# A minibinder against a MazG domain from a Lokiarchaeota archaeon

## The starting design and how it sat

The starting design was a helical minibinder of 92 residues, set against a largely helical face of its target, the NTP pyrophosphohydrolase MazG putative catalytic core domain-containing protein from a Candidatus Lokiarchaeota archaeon. All structures and effects described here were computed, and none rests on a binding measurement.

Target sequence: MKKEDITEYCYALRLKDITLGFLSILNRFEDYYQENTNPPDHDKVLSWILGSLLSQINEIISNKEKHPDILEVYNALEDLINFINELGENIDFKVLQEKVREISIKNMNNLAKLSEKNDL

Starting binder sequence: SSRREAVARAAEFSERLAELLLERVRRGEAGDDLEAFVERVARELRGLVDERNYEEILAIFKAPVKARGDRSAEEAVRIGADNAREFVRALQ

A model of the two together, with the target as the first chain:
């Protein structure tokens, strides 16, 4: 197993944790606002959640040209970043959930290929 | 909520699919085309889950069998089952 292959696998693992974790957070956010009768400002809390996501993926995405096997996932993440930034406070939450869900599936499929390639 | 109900059905589908796939692989019933085998078993369970979760969970099971390499059929199915479980947990 080459050193570069190990590094790419580790980034894909981090992306799995980030994307599945964010999907879970979005679902809990949805539940909270449906169940709470006097919740804090919806758009403000969502903005904090999205800021956390962007902070986590910006470092990883800066390495996209080094990781050809996960490039499709990186492109989907860039599209998500643009979606979040373009709409600001007017983000359609269901579309956001959909995009994160699709990215997590793409990344899990890429992980299966990377795991096989590296005998993991 | 309706999301919780759909996720509960997806969890049931995922765990039952894993159980049946592993059982039949151990009996030598997978045959030469492991991807087709996974699809056949999943179809037996289609009524447990909505169409979207069916297609996505099936894709998660299929990815490691497509990229199996030198792995046994049992190992490839276990990887798919573990991945599907993580996905369903994130939906909860």
């Amino acid at each position: 197993m080459k050193k570069e292959d190990i590094t790419e696998y580790c980034y894909a693992l981090r992306l799995k944790d980030i994307t599945l974790g964010f999907l879970s957070i979005l679902n809990r956010f949805e539940d909270y606002y449906q169940e709470n009768t006097n919740p804090p400002d919806h758009d403000k809390v969502l903005s904090w959640i999205l800021g956390s996501l962007l902070s986590q993926i910006n470092e990883i995405i800066s390495n996209k040209e080094k990781h050809p096997d996960i490039l499709e996932v990186y492109n989907a993440l860039e599209d998500l970043i643009n979606f979040i930034n373009e709409l600001g406070e007017n983000i359609d939450f269901k579309v956001l959930q959909e995009k994160v869900r699709e990215i997590s599936i793409k990344n899990m499929n890429n992980l299966a290929k990377l795991s096989e390639k590296n005998d993991l | 909520s309706s999301r919780r109900e759909a996720v509960a059905r997806a969890a049931e589908f995922s765990e039952r699919l894993a159980e049946l796939l592993l059982e039949r692989v151990r009996r030598g019933e997978a045959g030469d085309d492991l991807e087709a085998f996974v699809e056949r078993v999943a179809r037996e369970l289609r009524g447990l889950v909505d169409e979207r979760n069916y297609e996505e969970i099936l894709a998660i099971f299929k990815a490691p069998v497509k990229a199996r390499g030198d792995r046994s059929a049992e190992e490839a199915v276990r990887i798919g089952a573990d991945n599907a479980r993580e996905f369903v947990r994130a939906l909860q």

Binder helix 3 ran along the target from Glu98 to Lys113, and in the following loop the binder's Arg71 reached target Ser115, Glu116 and Leu120. Helix 4 laid Phe87, Ala90 and Leu91 over a hydrophobic patch formed by the target's Leu20, Leu23, Ile105 and Met108. From helix 1, Arg3 and Arg4 formed salt bridges with an acidic stretch of the target comprising Glu30, Asp31 and Glu35.

Each variant was made from, and compared with, the baseline, meaning the best design up to that point. All substitutions were in the binder.

## Helices 3 and 4 along the target face

The first variant was Ala67Gln/Ala90Val. Ala67 had rested against target Lys113, while Ala90 had touched target Leu20 and Leu23 and made a backbone hydrogen bond to Asn27. Predicted binding was greatly reduced, and the starting design was retained. The variant could not be placed reliably on the target. A branched valine may have crowded the leucines, but the glutamine could also have been responsible.

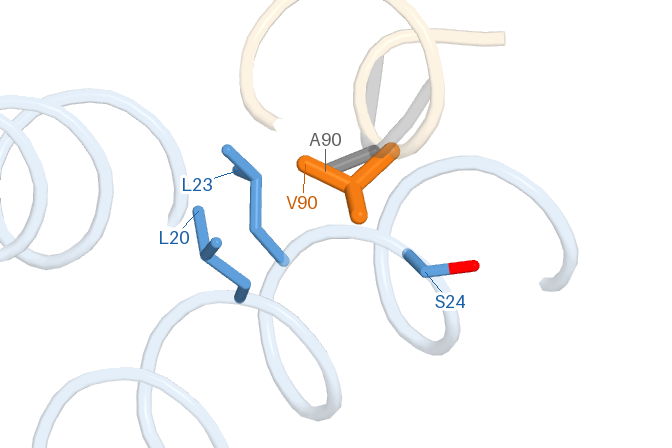
Ala90Val beside target Leu20, Leu23 and Ser24, with the old side chain in gray, the new one in orange and target residues in blue. Dashes in these pictures mark polar contacts in a single prediction; the discussion ignores those that don't recur across predictions.

Ala59Ser changed a helix 3 residue that had only grazed target Asn109. The modelled interaction got stronger, and this variant became the baseline. The serine formed a hydrogen bond to Asn109, although the binder's Glu56 lost its packing against target Arg101. The hydroxyl probably helped by giving a nearby amide a partner while adding very little bulk.

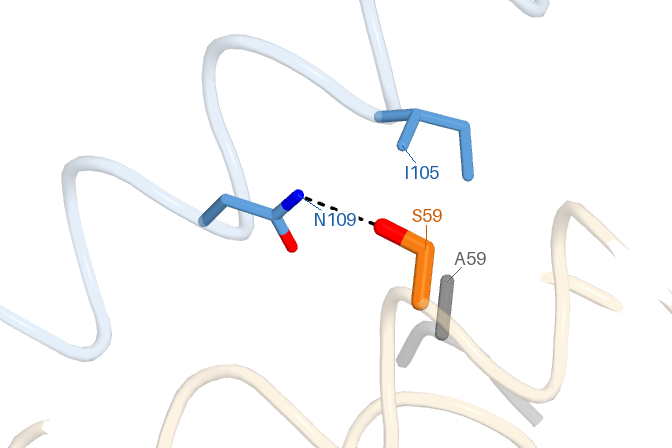
Ala59Ser with target Ile105 and Asn109.

In Ala63Val/Glu86Asp, the old alanine had touched target Asn109, and the old glutamate had lain against target Leu20 and Lys16, forming a salt bridge with the lysine. The pair was predicted to be very damaging and was dropped. Val63 still met Asn109 and Asp86 kept the salt bridge, but it no longer reached Leu20. Elsewhere, the losses included binder Pro64's contact with target Ala112 and binder Arg71's hydrogen bond to target Leu120. Either the shorter acid or the branched valine could have disturbed the fit.

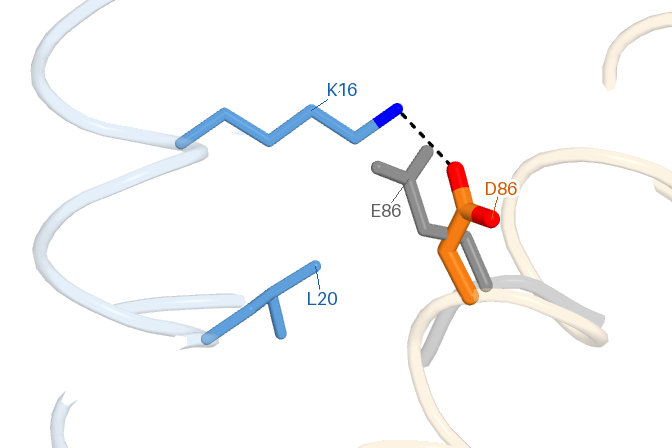
Glu86Asp with target Lys16 and Leu20.

## The loop and the adjoining side of helix 4

Arg71His/Asn83Leu replaced a loop arginine that had hydrogen-bonded to the backbone of target Ser115 and Leu120 and leaned on Glu116, along with an asparagine that had touched target Met108. This variant was expected to be a far weaker binder and was set aside. No dependable binding position emerged. Histidine lacks the reach of arginine and may have missed the backbone groups, though its effect could not be separated from the leucine's.

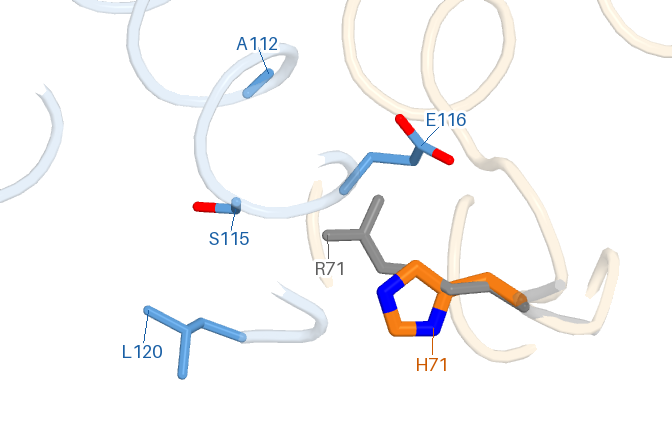
Arg71His laid onto the earlier design's pose, with target Ala112, Ser115, Glu116 and Leu120.

Asn83Tyr altered only the asparagine next to target Met108. The predicted effect was strongly negative, so the baseline stood. The model found no convincing arrangement of the complex, leaving no contacts to explain the result. The much larger ring may have been hard to accommodate in this design.

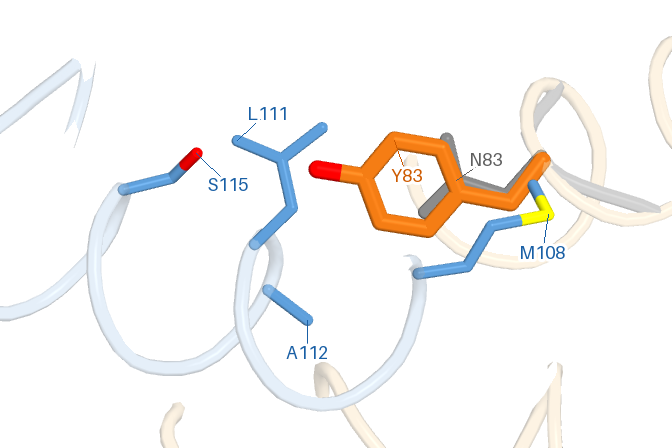
Asn83Tyr laid onto the earlier design's pose, with target Met108, Leu111, Ala112 and Ser115.

Glu86Arg reversed the charge of the residue that had paired with target Lys16 and touched Leu20. The modelled interaction got much weaker, and the glutamate stayed. Arg86 still touched Leu20 and found a salt bridge with target Asp17, but it brought a positive charge close to Lys16. The binder's Arg71 also lost contacts with target Glu116 and Leu120. The new ion pair apparently could not make up for turning attraction to Lys16 into repulsion.

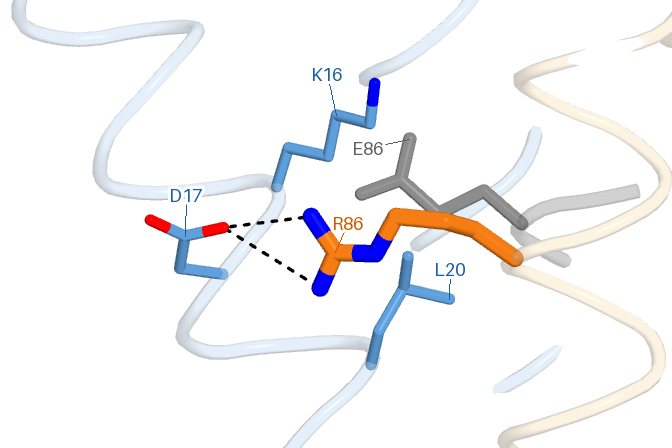
Glu86Arg with target Lys16, Asp17 and Leu20.

Gly69Lys put a side chain on a loop residue that had made only marginal contact with target Glu116. Predicted binding was improved, and Lys69 joined Ser59 in the baseline. The lysine lay against Glu116 and made a backbone hydrogen bond to it. Its neighbours engaged the same glutamate, Asp70 through a backbone hydrogen bond and Arg71 through a salt bridge. The gain plausibly came from the whole loop settling around Glu116, despite the closeness of the negatively charged Asp70.

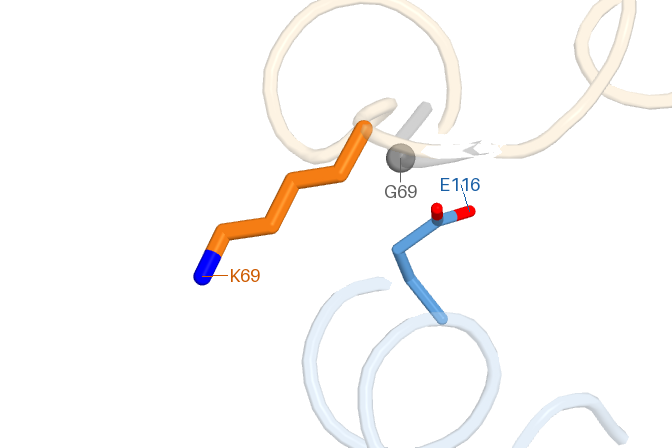
Gly69Lys with target Glu116.

Asn83Tyr was then tried on the new baseline, where the asparagine still touched target Met108. It was predicted to be severely damaging and was not adopted. The binder took up a different pose, with Tyr83 against target Phe29, Tyr32, His42 and Val45 and hydrogen-bonded to the backbone of Pro40 and His42. These contacts lay away from the original site, which suggested that the tyrosine had unsettled the original binding mode.

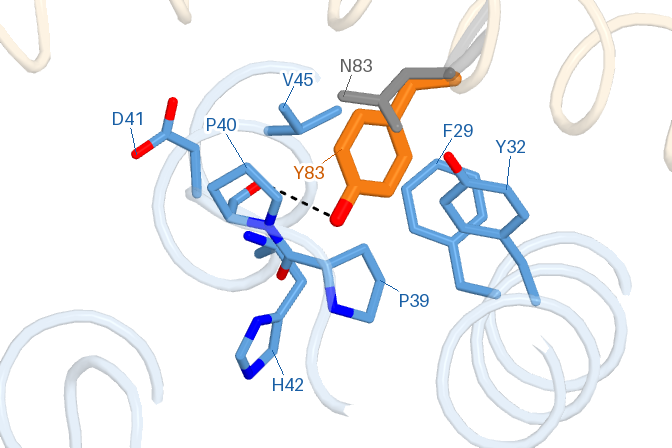
Asn83Tyr with the old binder laid onto the new pose, near target Phe29, Tyr32, Pro40, His42 and Val45.

## The salt bridges around the hydrophobic patch

Glu56Tyr/Arg68His changed a glutamate that had formed a salt bridge with target Arg101 and touched Ile105, and an arginine that had scarcely reached target Glu116. Predicted binding was sharply reduced, and neither substitution was kept. Tyr56 spread over target Glu98, Arg101, Glu102 and Ile105 and hydrogen-bonded to Glu98, while His68 remained peripheral. The salt bridge was gone, as was the hydrogen bond from binder Asn53 to Arg101. Those losses were a likely cause, although a contribution from His68 could not be excluded.

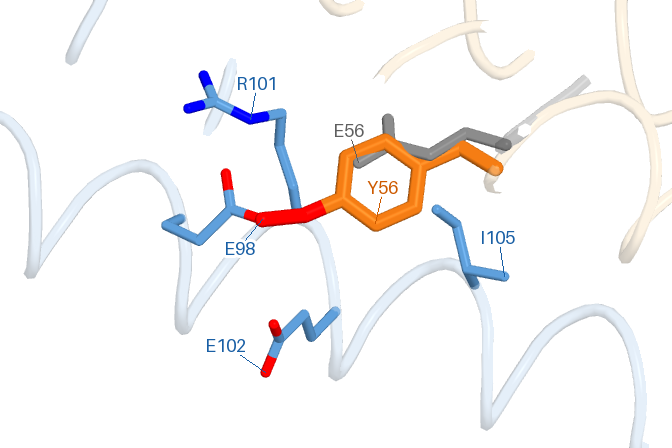
Glu56Tyr with target Glu98, Arg101, Glu102 and Ile105.

Glu56Trp replaced the same partner of target Arg101 and Ile105, with no accompanying change. The result was expected to be a much weaker binder and was discarded. The tryptophan lay against target Glu102 and Ile105, and Arg101 lost both this salt bridge and its hydrogen bond with binder Asn53. Extra aromatic surface seemed a poor exchange for the polar network around that arginine.

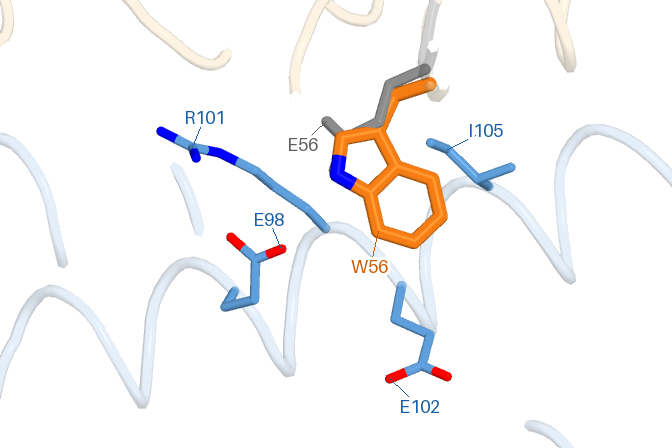
Glu56Trp with target Glu98, Arg101, Glu102 and Ile105.

Glu86Phe removed the acid that had paired with target Lys16, touched Leu20 and sat near the like charge of Asp17. The predicted effect was heavily negative, leaving the baseline as it was. The binder had no well-defined placement. Any relief of repulsion from Asp17 was presumably outweighed by the lost salt bridge or the bulk of the ring.

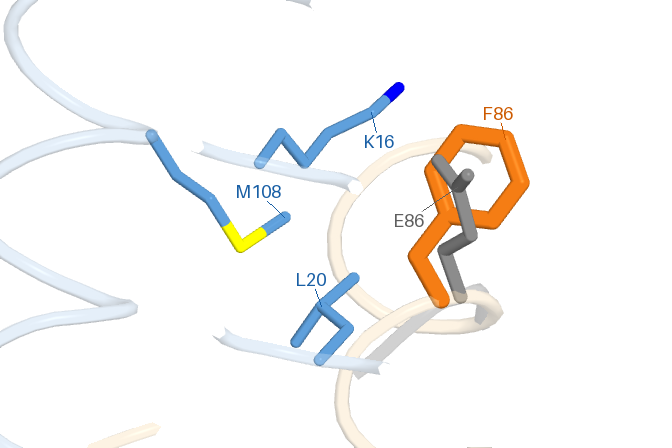
Glu86Phe laid onto the earlier design's pose, with target Lys16, Leu20 and Met108.

On helix 1, Arg3Ser shortened a residue that had formed salt bridges with target Glu30 and Asp31, touched Asn27 and lain close to Arg28. The modelled interaction got weaker, so the arginine was retained. Ser3 made a hydrogen bond to target Lys94 instead, which probably did not compensate for leaving the acidic patch.

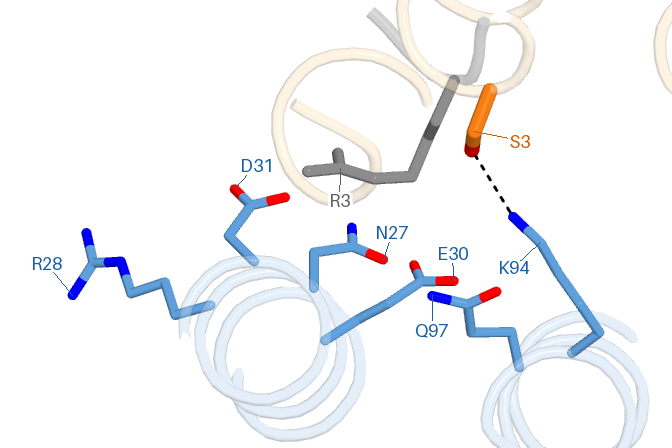
Arg3Ser with target Asn27, Arg28, Glu30, Asp31, Lys94 and Gln97.

## The nonpolar side chains of helices 3 and 4

Ala63Ile enlarged the residue facing target Asn109. It was predicted to be tolerated, with binding about the same, and was not carried forward. Ile63 reached target Met108 as well as Asn109, and binder Arg68 gained a salt bridge with target Asp119. However, binder Pro64 and Ala67 lost their respective contacts with target Ala112 and Lys113, and Lys69 lost its backbone hydrogen bond to target Glu116. The gains and losses appeared to cancel.

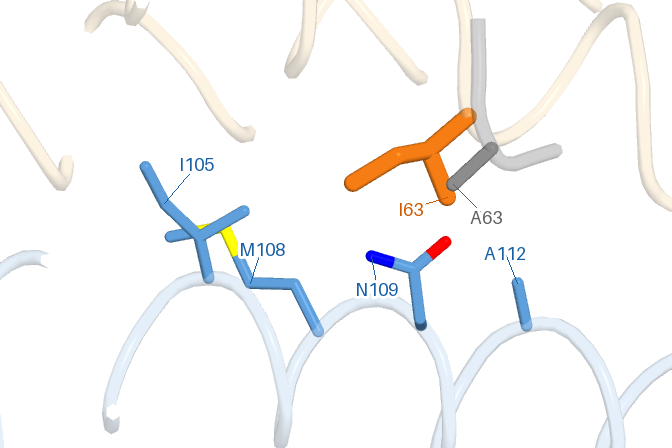
Ala63Ile with target Ile105, Met108, Asn109 and Ala112.

One helical turn along, Ala67Ile replaced the alanine resting on target Lys113. Predicted binding was reduced, and the alanine stayed. The isoleucine touched both Lys113 and target Ala112, so the contacts alone did not explain the decline. A branched side chain may have fitted less comfortably between the helices.

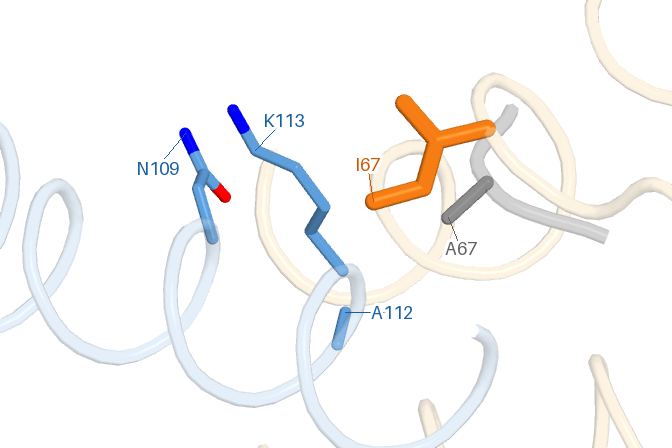
Ala67Ile with target Asn109, Ala112 and Lys113.

Leu91Phe changed a residue that had nestled against target Leu23 and Arg101, with a backbone hydrogen bond to Asn27. This substitution was predicted to be highly damaging and was rejected. Phenylalanine kept the same partners, so no missing contact accounted for the loss. One possibility was that its flat, rigid ring suited the space less well than leucine.

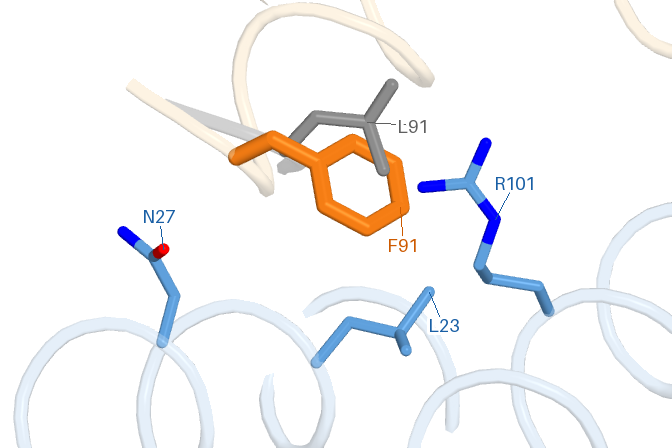
Leu91Phe with target Leu23, Asn27 and Arg101.

## The helix 1 edge and the central helices

Arg4Met removed a charge that, in the baseline, had formed a salt bridge with target Asp31. Predicted binding was essentially unchanged, and the baseline kept its arginine. Met4 made no consistent contact with the target. This salt bridge seemed to contribute little, perhaps because binder Arg3 already paired with Asp31.

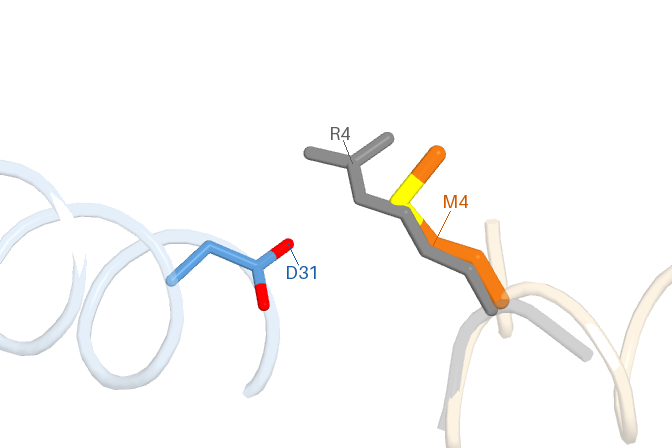
Arg4Met with target Asp31.

Glu56Asp/Asn83Tyr shortened the acid that had met target Arg101 and Ile105 and replaced the asparagine beside target Met108. The combination was predicted to be advantageous, and both substitutions entered the baseline. Asp56 preserved the salt bridge and the Ile105 contact, while Tyr83 lay across target Met108, Leu111 and Ala112, a nonpolar surface suited to its ring. Binder Ala67 gained contact with Ala112, and Arg4 lost its salt bridge to target Asp31.

Since Asn83Tyr alone had fared very poorly on the same baseline, its effect appeared to depend on position 56. The shorter acid may have let the binder sit in a way that made room for the ring. Glu56Asp was never tried alone, so the gain could not be assigned to either substitution.

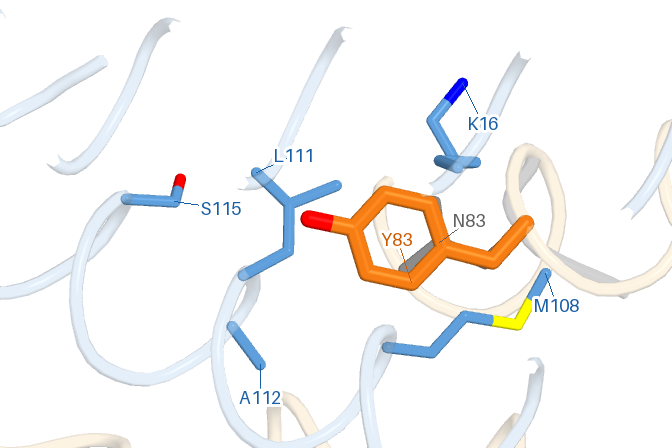
Asn83Tyr with target Lys16, Met108, Leu111, Ala112 and Ser115.

Glu86Phe was repeated in this background, where the glutamate still paired with target Lys16 and lay near Asp17. The modelled interaction got far weaker, and Glu86 was kept. Once more, the complex could not be modelled with confidence. The similar result in both backgrounds supported a need for an acidic partner for Lys16.

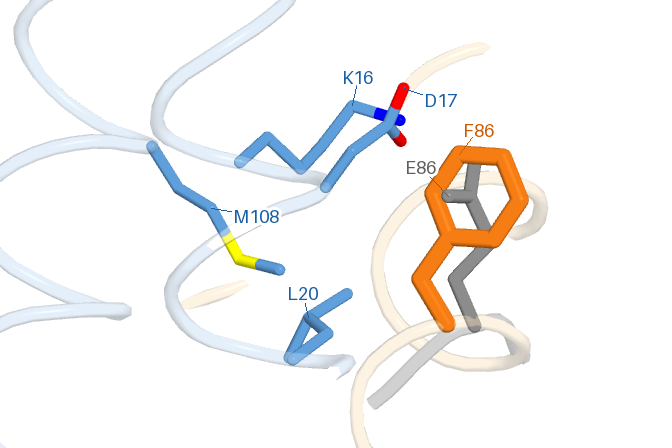
Glu86Phe laid onto the earlier design's pose, with target Lys16, Asp17, Leu20 and Met108.

Asp56Tyr replaced the aspartate that had paired with target Arg101 and touched Ile105. The predicted effect was large and negative, and the aspartate remained. Tyrosine touched both target residues but could form no salt bridge, and the binder shifted. Its Asn53 lost the hydrogen bond to Arg101, and its Lys69 no longer rested against target Glu116. As with the other aromatic residues tried here, disruption around Arg101 was the likely cause.

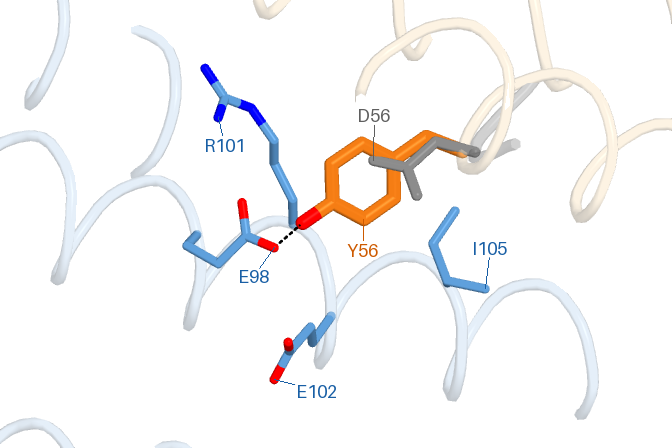
Asp56Tyr with target Glu98, Arg101, Glu102 and Ile105.

## The whole interface

The best design overall was Glu56Asp/Ala59Ser/Gly69Lys/Asn83Tyr. It was expected to be a much stronger binder than the starting design, and its interface was predicted with confidence.

Final binder sequence: SSRREAVARAAEFSERLAELLLERVRRGEAGDDLEAFVERVARELRGLVDERNYEDILSIFKAPVKARKDRSAEEAVRIGADYAREFVRALQ

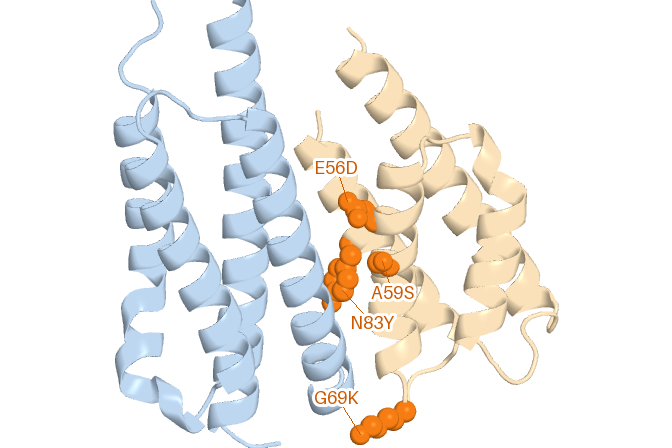
The final complex, with the target in pale blue, the binder in pale orange and the side chains that differ from the start as orange spheres.

The predictions favored a binder with a closely fitted nonpolar centre. Its Ile60, Phe87, Ala90 and Leu91 covered the target's Leu20, Leu23, Ile105 and Met108, although positions 60 and 87 were never varied. Tyr83 extended this cover to target Leu111 and Ala112, but was favored only together with Asp56. Small residues suited the middle and end of helix 3: alanine sufficed at 63, alanine was preferred to isoleucine at 67, and serine helped at 59, though its hydrogen bond was not among the final design's contacts.

Around that centre, the predictions favored complementary charges, with an acid at binder position 56 for target Arg101, glutamate at 86 for target Lys16 and arginine at 3 for target Glu30 and Asp31. They also favored a loop in which Lys69 and Arg71 closed around target Glu116, whereas the charge at binder position 4 appeared dispensable. The substitutions to avoid were aromatic residues at 56 or 86, a positive charge at 86, serine at 3 and phenylalanine at 91.